# Shaping a minibinder for a DUF1798 family protein

A tyrosine sits on a loop at the edge of this site, beside a helical surface studded with phenylalanines and bordered by charged residues. The target is a DUF1798 family protein from Metabacillus, and the binder is a helical minibinder of 68 residues. All structures and binding outcomes here come from computer prediction, not from measurement.

Target sequence: MKKLEERIVYYSKQLLLYNDECLNRFMNGMKKEDVLFFEQVKPEFEAITEVARKWKEEAVNWVKEKKPKYIHELQIDSTIQNIEQIILQSFYKDTNKQRFTNLHHSVQYVLDSIISETEKSNKVNF

Starting binder: EEEEDDEEEELLIEAAILAFKLEEKLEKKGDKDSKAKKVIDIAFDLFAGKTEADAKKLAKKLKKLLEE

Here is the predicted structure of the unmutated complex.
Amino acid sequence: MKKLEERIVYYSKQLLLYNDECLNRFMNGMKKEDVLFFEQVKPEFEAITEVARKWKEEAVNWVKEKKPKYIHELQIDSTIQNIEQIILQSFYKDTNKQRFTNLHHSVQYVLDSIISETEKSNKVNF
Amino acid sequence: EEEEDDEEEELLIEAAILAFKLEEKLEKKGDKDSKAKKVIDIAFDLFAGKTEADAKKLAKKLKKLLEE
């Protein structure tokens, strides 16, 4: 269904942008005393996880309908957990760099894979 | 040595995520604003980089609030 694929692509791209924003914040090394919990951390966590919730609904439906080879419901659940970790860890200056970049890559991989699969499906109809 | 510090930080972050989720659940159950406020204050304390002992103490507070 084209509208389902449009929605999952839309939300996947939104999460990719948030995932990159968190990586940029981590790499810029915010000082802990400059982090504003009530003005920045809490609102950002709530905003990103609301998009992630909508993404999960669309991704579960998409997996059930399209049955992609390499994308399963367990990966969708783990991607949500990784996004939650990335948001909070991006505000910690002393978070392990290798662990953080591994989380970022894992989120990026799943989101890119979903977008790639939907683009292949659309090309076949032409 | 530094690897042990990473594990404690991860536990603090996991507890903060739980507190965020609990606060959202309390708000959806219809206006226990004073409870939700206490939970988000706990999330703030966890995020501020408290020690593992502080995280365990705050996690107990979260469980007690959930049982009410």

Each mutant is built on the best design so far, the baseline, and compared with it. Substitutions are always in the binder.

1. How do D6F, E10D and K21L rate together? On binder helix 1, D6 hydrogen-bonds to target N96 and rests against R99, while E10 and K21 form salt bridges with target R99 and E84. Very harmful, by prediction. The mutant has no reliable docked position, perhaps because it removes or shortens several polar anchors at once.

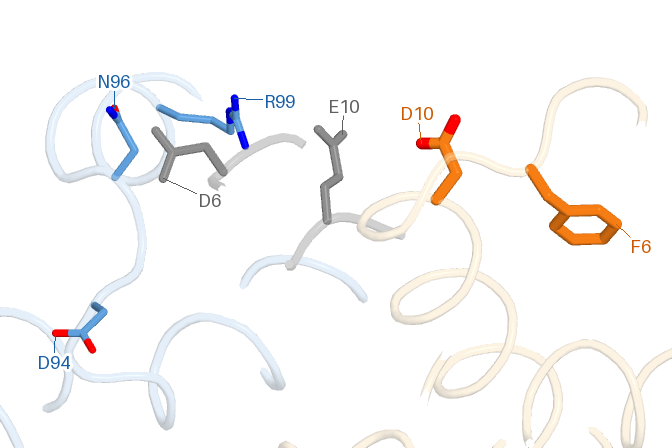
D6F and E10D overlaid on the baseline pose near target D94, N96 and R99, with old side chains gray, new ones orange and target residues blue. Each close-up shows one of several predicted models, with close polar atoms joined by dashes; the text follows the consensus of the predictions, so the two can differ.

2. Are I17K, F44L and F47M predicted to improve on the baseline? I17 touches target F45, E84, Q85 and L88. On helix 2, F44 meets target F37 and F38, and F47 nestles among V35, F37, V41, F91 and Y92. No, they are a big step backward, with no convincing complex. Burying a charge while losing two rings probably spoils the hydrophobic fit.

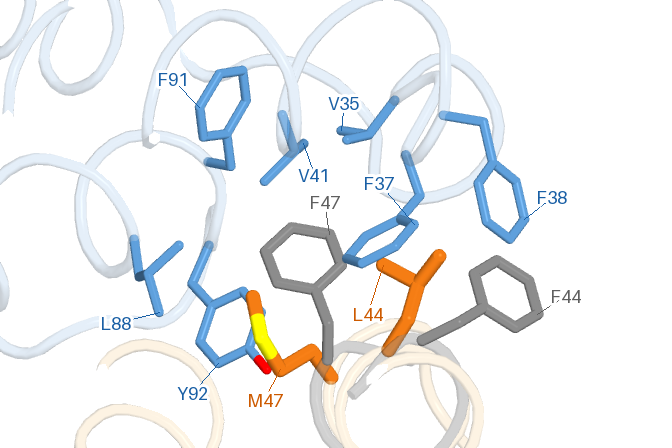
F47M and F44L overlaid on the baseline pose near target F37, F38 and Y92.

3. Can we make E14D, F20Q and G49K without losing binding? E14 and G49 only graze target Q85 and K32, while F20 lies against target F37, K42, F45 and L88. No, predicted binding drops sharply and the placement becomes uncertain. A polar glutamine in that greasy patch is the main suspect, though it is not tested alone.

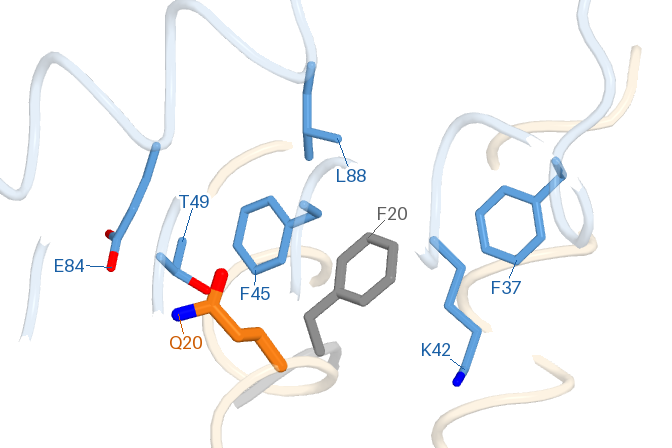
F20Q overlaid on the baseline pose near target F37, K42, F45 and L88.

4. Are F44I, F47Y and G49Y expected to raise or lower affinity? Both phenylalanines contact target F37, and G49 sits in the loop after helix 2. They are expected to lower it, and no dependable pose emerges. The added hydroxyl at 47, the lost ring at 44 or a less flexible loop could each contribute.

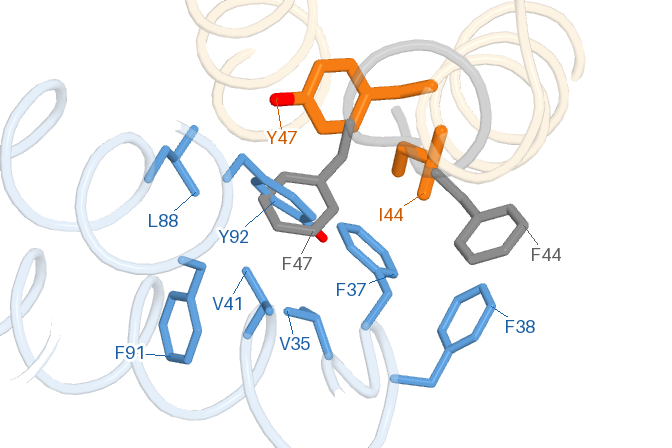
F47Y and F44I beside target F37, F38, F91 and Y92.

5. Does A48P make the binder hold on better? A48 ends helix 2 and makes a backbone hydrogen bond with target K32. No, modelled binding is worse and the docking is unresolved. Proline's rigid ring may distort the helix end next to binder F47.

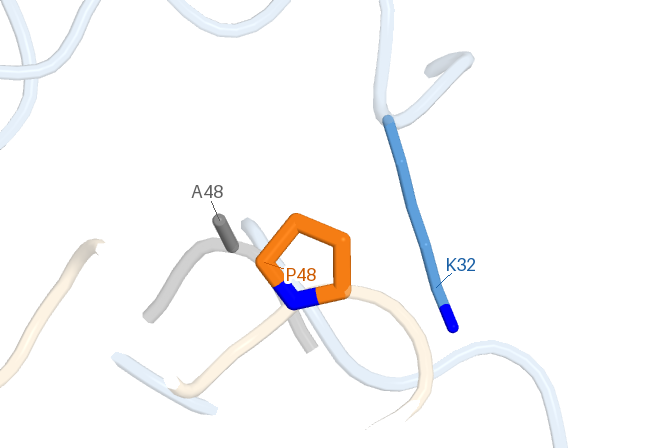
A48P beside target K32.

6. What is the verdict on D6E, A43G and K57E? D6 hydrogen-bonds to target N96, A43 brushes target F37, and K57, on helix 3, has no lasting target contact. Harmful, the prediction says, with no trustworthy pose. Glycine may loosen helix 2, but the three effects cannot be separated.

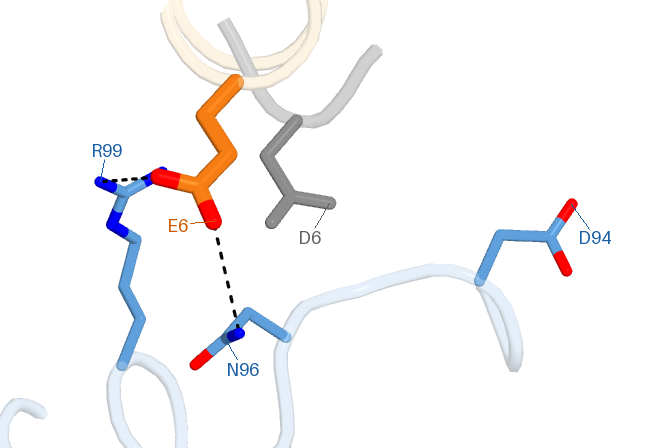
D6E beside target D94, N96 and R99.

7. Should F20Y, I40V and D41E be an improvement? F20 sits against target F37 and F45, I40 touches target F37 and K42, and D41 makes no consistent contact. No, the prediction is a step backward, without a settled binding position. Even an extra hydroxyl or a slightly shorter side chain may disturb the packing around target F37.

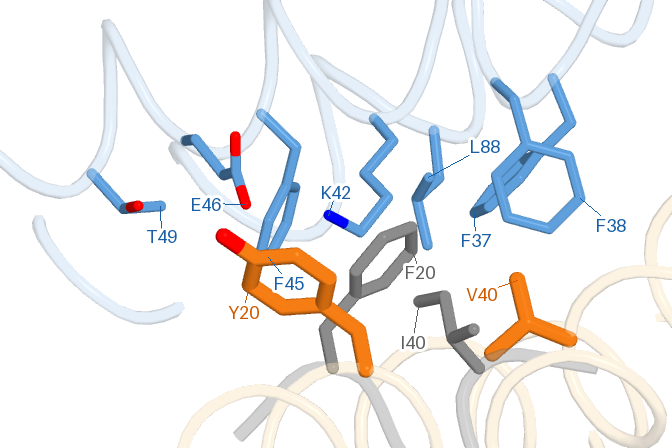
F20Y and I40V beside target F37, K42 and F45.

8. Is L12I safe to make? L12, on helix 1, has no stable contact with the target. Yes, predicted binding improves greatly, and this becomes the baseline. I12 leans on target Y92 and binder F47 gains target L88, while binder I13 leaves Y92 and I40 leaves target F37 and K42. Moving the side-chain branch nearer the backbone seems to reseat the interface.

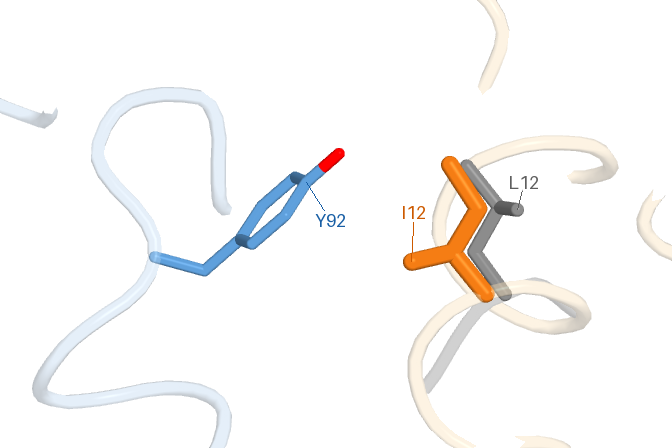
L12I beside target Y92.

9. Which way should F20I, K21E and E23R move affinity? F20 contacts target F37, K42 and F45, K21 pairs with target E84, and E23 pairs with target K42 while lying near E46. It is expected to fall steeply, and no reliable complex forms. Besides losing a ring, the mutant reverses two charges, probably turning both salt bridges into repulsions.

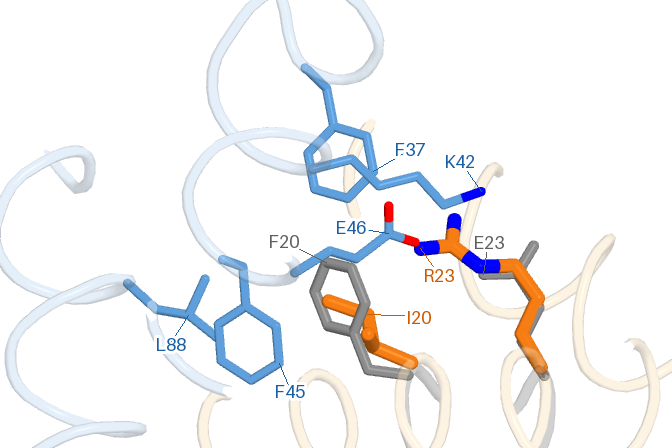
F20I and E23R overlaid on the baseline pose near target F37, K42, F45 and E46.

10. Do I17T, K21R and F44W tighten the grip? I17 fills the space by target F45, E84, Q85 and L88, K21 pairs with target E84, and F44 touches target F37, F38 and K42. No, computed binding is much worse. R21 keeps the salt bridge, but T17 only skims its neighbors, and W44 trades target F37 for V41 and L88. The altered hydrophobic packing is the likelier cause.

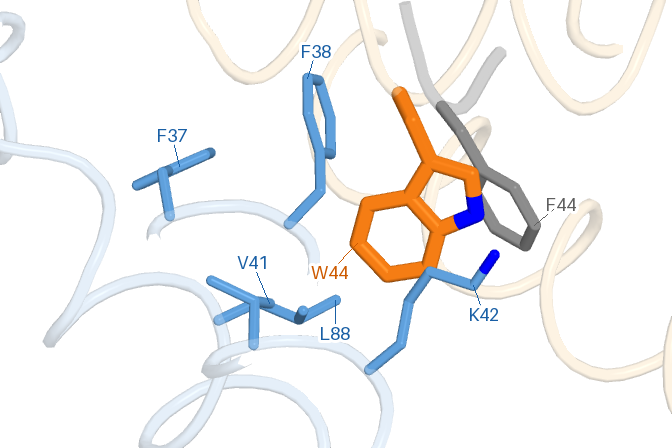
F44W beside target F37, F38, V41, K42 and L88.

11. How does D6E rate on its own? In this baseline, D6 only brushes target N96 and R99. Harmful, according to the prediction. E6 touches the same residues just as lightly, so the contacts do not explain the loss.

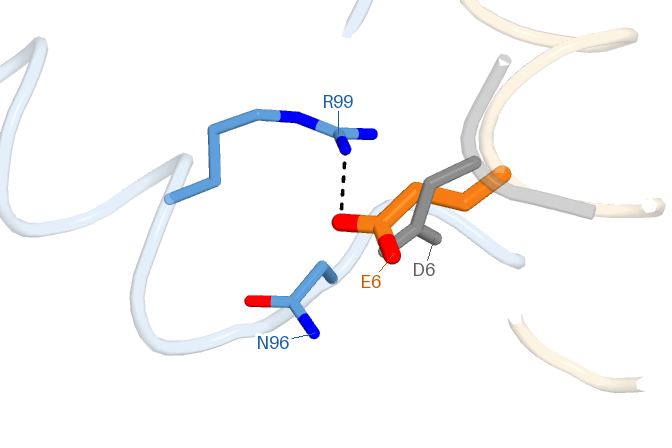
D6E beside target N96 and R99.

12. Is F20M predicted to beat the baseline? F20 lies against target F37, K42 and F45. No, it falls behind. M20 keeps K42 and F45 and reaches L88, and binder I13 regains target Y92, but position 20 loses target F37. A flexible chain apparently cannot replace a flat ring here.

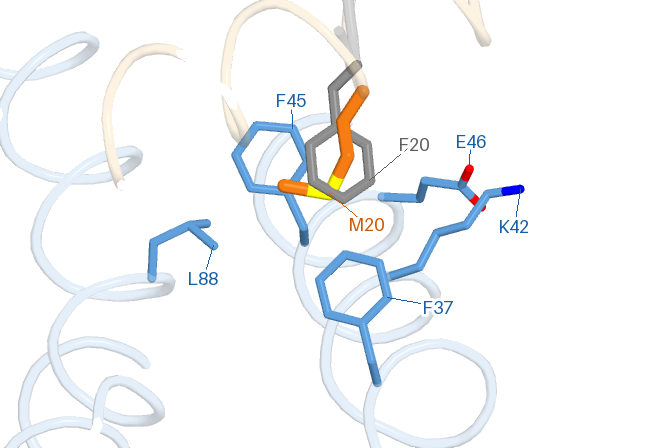
F20M beside target F37, K42, F45 and L88.

13. Can E10V, E23Y and F47L go in at no cost? E10 and E23 form salt bridges with target R99 and K42, and F47 sits among target F37, V41, L88, F91 and Y92. No, predicted binding falls a long way, with no clear docking. Losing both charge pairs and a well-enclosed ring is probably too much.

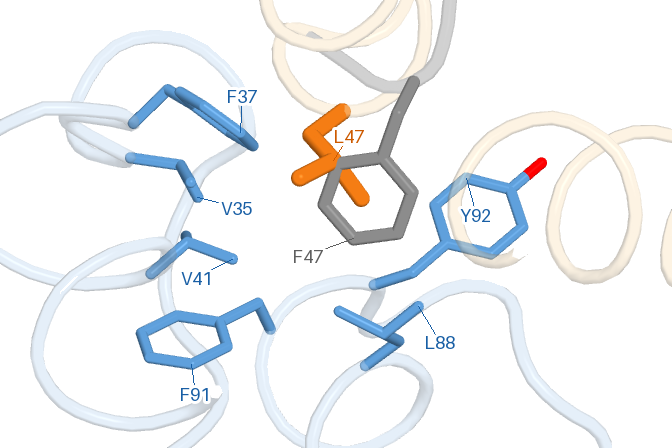
F47L beside target F37, V41, L88, F91 and Y92.

14. Are E9L, F47E and G49W expected to enhance or reduce affinity? E9 touches target Y92 and D94 and pairs with R99, F47 occupies its hydrophobic pocket, and G49 grazes target K32. They are expected to reduce it greatly, leaving the pose uncertain. A carboxylate in the pocket is the most plausible problem, though it is not isolated.

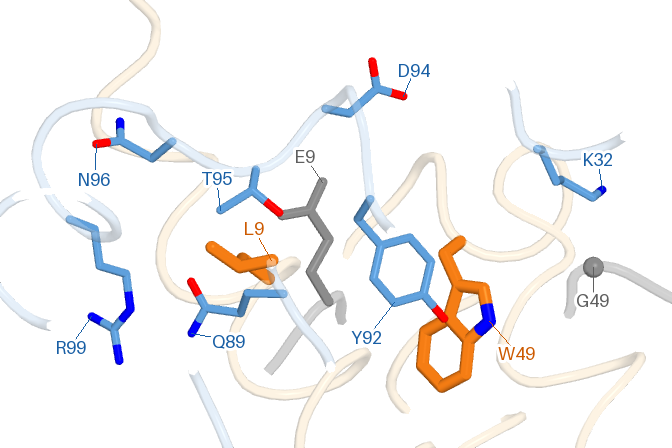
E9L and G49W beside target K32, Y92, D94 and R99.

15. Do E2M, E3T and A48Q help the binder? E2 and E3, in the N-terminal tail, have no regular target contact, and A48 lightly touches target K32 and F37. Yes, predicted binding goes up, and all three join the baseline. Q48 settles against target F37, M2 brushes R99, and T3 stays clear. Binder I13 regains target Y92, while F47 loses target F91. Better coverage of F37 may help, as may a less acidic tail.

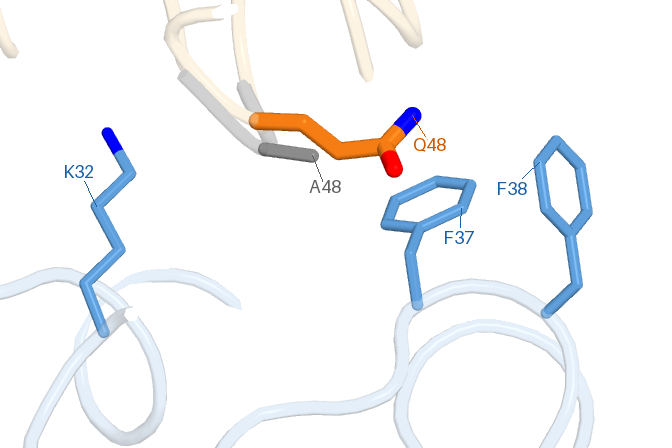
A48Q beside target K32, F37 and F38.

16. How should we rate E9Q? E9 now rests on target Y92. Neutral, by prediction, so the baseline stays. Q9 adds contact with target D94 and a hydrogen bond to T95, and binder E10 lies against target R99. These exposed contacts may gain little over contact with water.

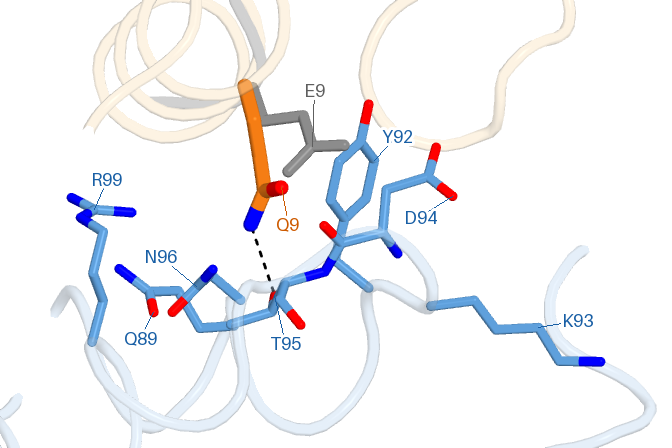
E9Q beside target Y92, D94, T95 and R99.

17. Are E9R, I17L and Q48E a predicted improvement? E9 touches target Y92, I17 meets F45, E84, Q85 and L88, and Q48 rests on F37. No, they are a step backward. R9 reaches target D94, E48 hydrogen-bonds to the backbone of target F37, and helix 2 gains other contacts. However, L17 loses target Q85, binder F20 loses L88, and the salt bridge from binder K21 to target E84 breaks, suggesting that helix 1 sits less well.

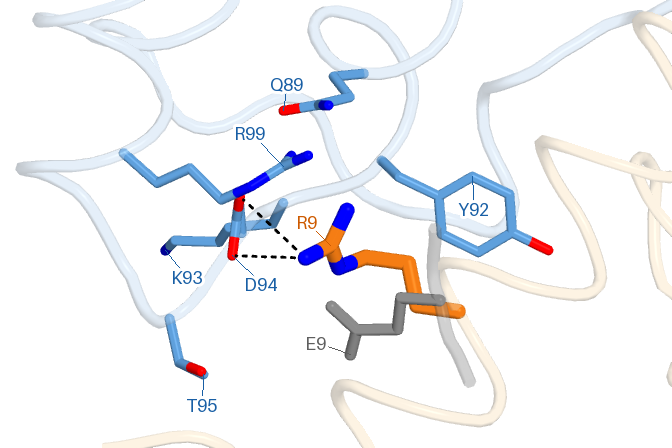
E9R beside target Y92, D94 and R99.

18. Can we introduce D6E, E7I and E9G and keep binding? D6 now forms a salt bridge with target R99, E7 has no persistent contact, and E9 rests on target Y92. Yes, binding is predicted to improve, making this the baseline. E6 lies along target D94, T95 and N96 and hydrogen-bonds to N96, while G9 hardly reaches Y92 and I7 stays clear. Binder M2 settles on target N96 and R99, and F20 gains target E46. Since D6E alone hurt earlier, its value probably depends on its surroundings, perhaps the room left by G9.

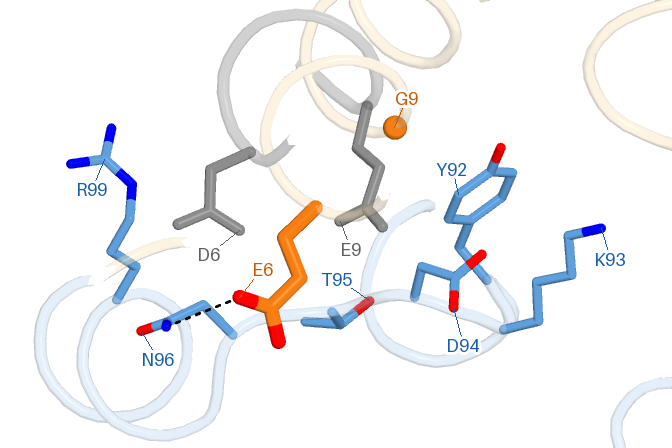
D6E and E9G beside target Y92, D94, T95, N96 and R99.

19. Should F20V, K21Y and Q48F strengthen or weaken affinity? F20 spans target F37, K42, F45, E46 and L88, K21 pairs with E84, and Q48 rests on F37. They are expected to weaken it greatly. V20 falls short of target E46 and L88, Y21 touches F45 and swaps the salt bridge for a hydrogen bond, and F48 stays on F37. Binder M2, E6 and F47 also lose contacts. The added rings seemingly cannot make up for the lost ring and charge.

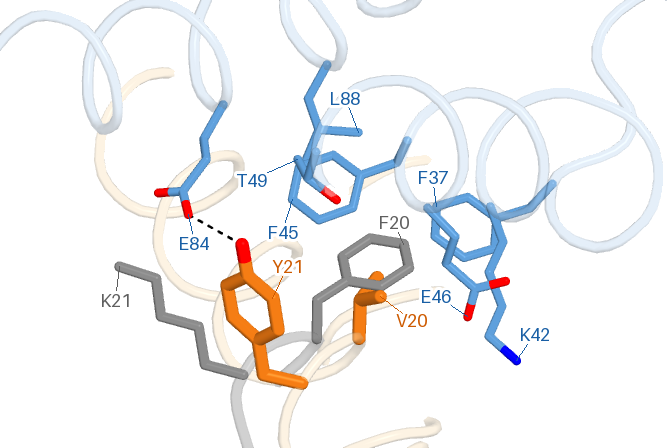
F20V and K21Y beside target F37, F45, E84 and L88.

The best design is mutant 18, carrying E2M, E3T, D6E, E7I, E9G, L12I and A48Q. Its interface is confidently modelled, and it is predicted to bind far better than the starting design.

Final binder: EMTEDEIEGELIIEAAILAFKLEEKLEKKGDKDSKAKKVIDIAFDLFQGKTEADAKKLAKKLKKLLEE

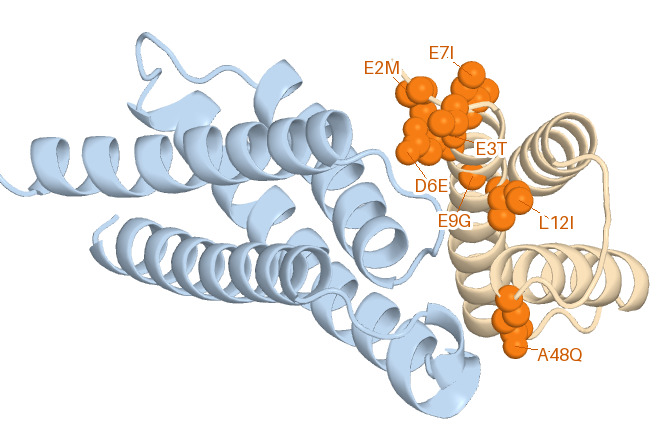
The final complex, with the target pale blue, the binder pale orange and side chains that differ from the start shown as orange spheres.

The predictions favor a closely fitted hydrophobic center. Binder positions 12, 13 and 17 suit isoleucine, covering target Y92, L88 and F45, and L12I is the one substitution shown to help by itself. Phenylalanines at binder 20, 44 and 47 gather around target F37. Every mutant replacing one of them fares worse, though only F20M is tested alone.

At the rim, the predictions favor complementary charges, with binder E10, K21 and E23 facing target R99, E84 and K42. Binder glutamine 48 against target F37, and methionine 2 and glutamate 6 by target N96, are favored within their combinations, while position 9 can do without a side chain. They argue against polar, charged or smaller residues in the center, reversed charges at the rim, and proline at 48.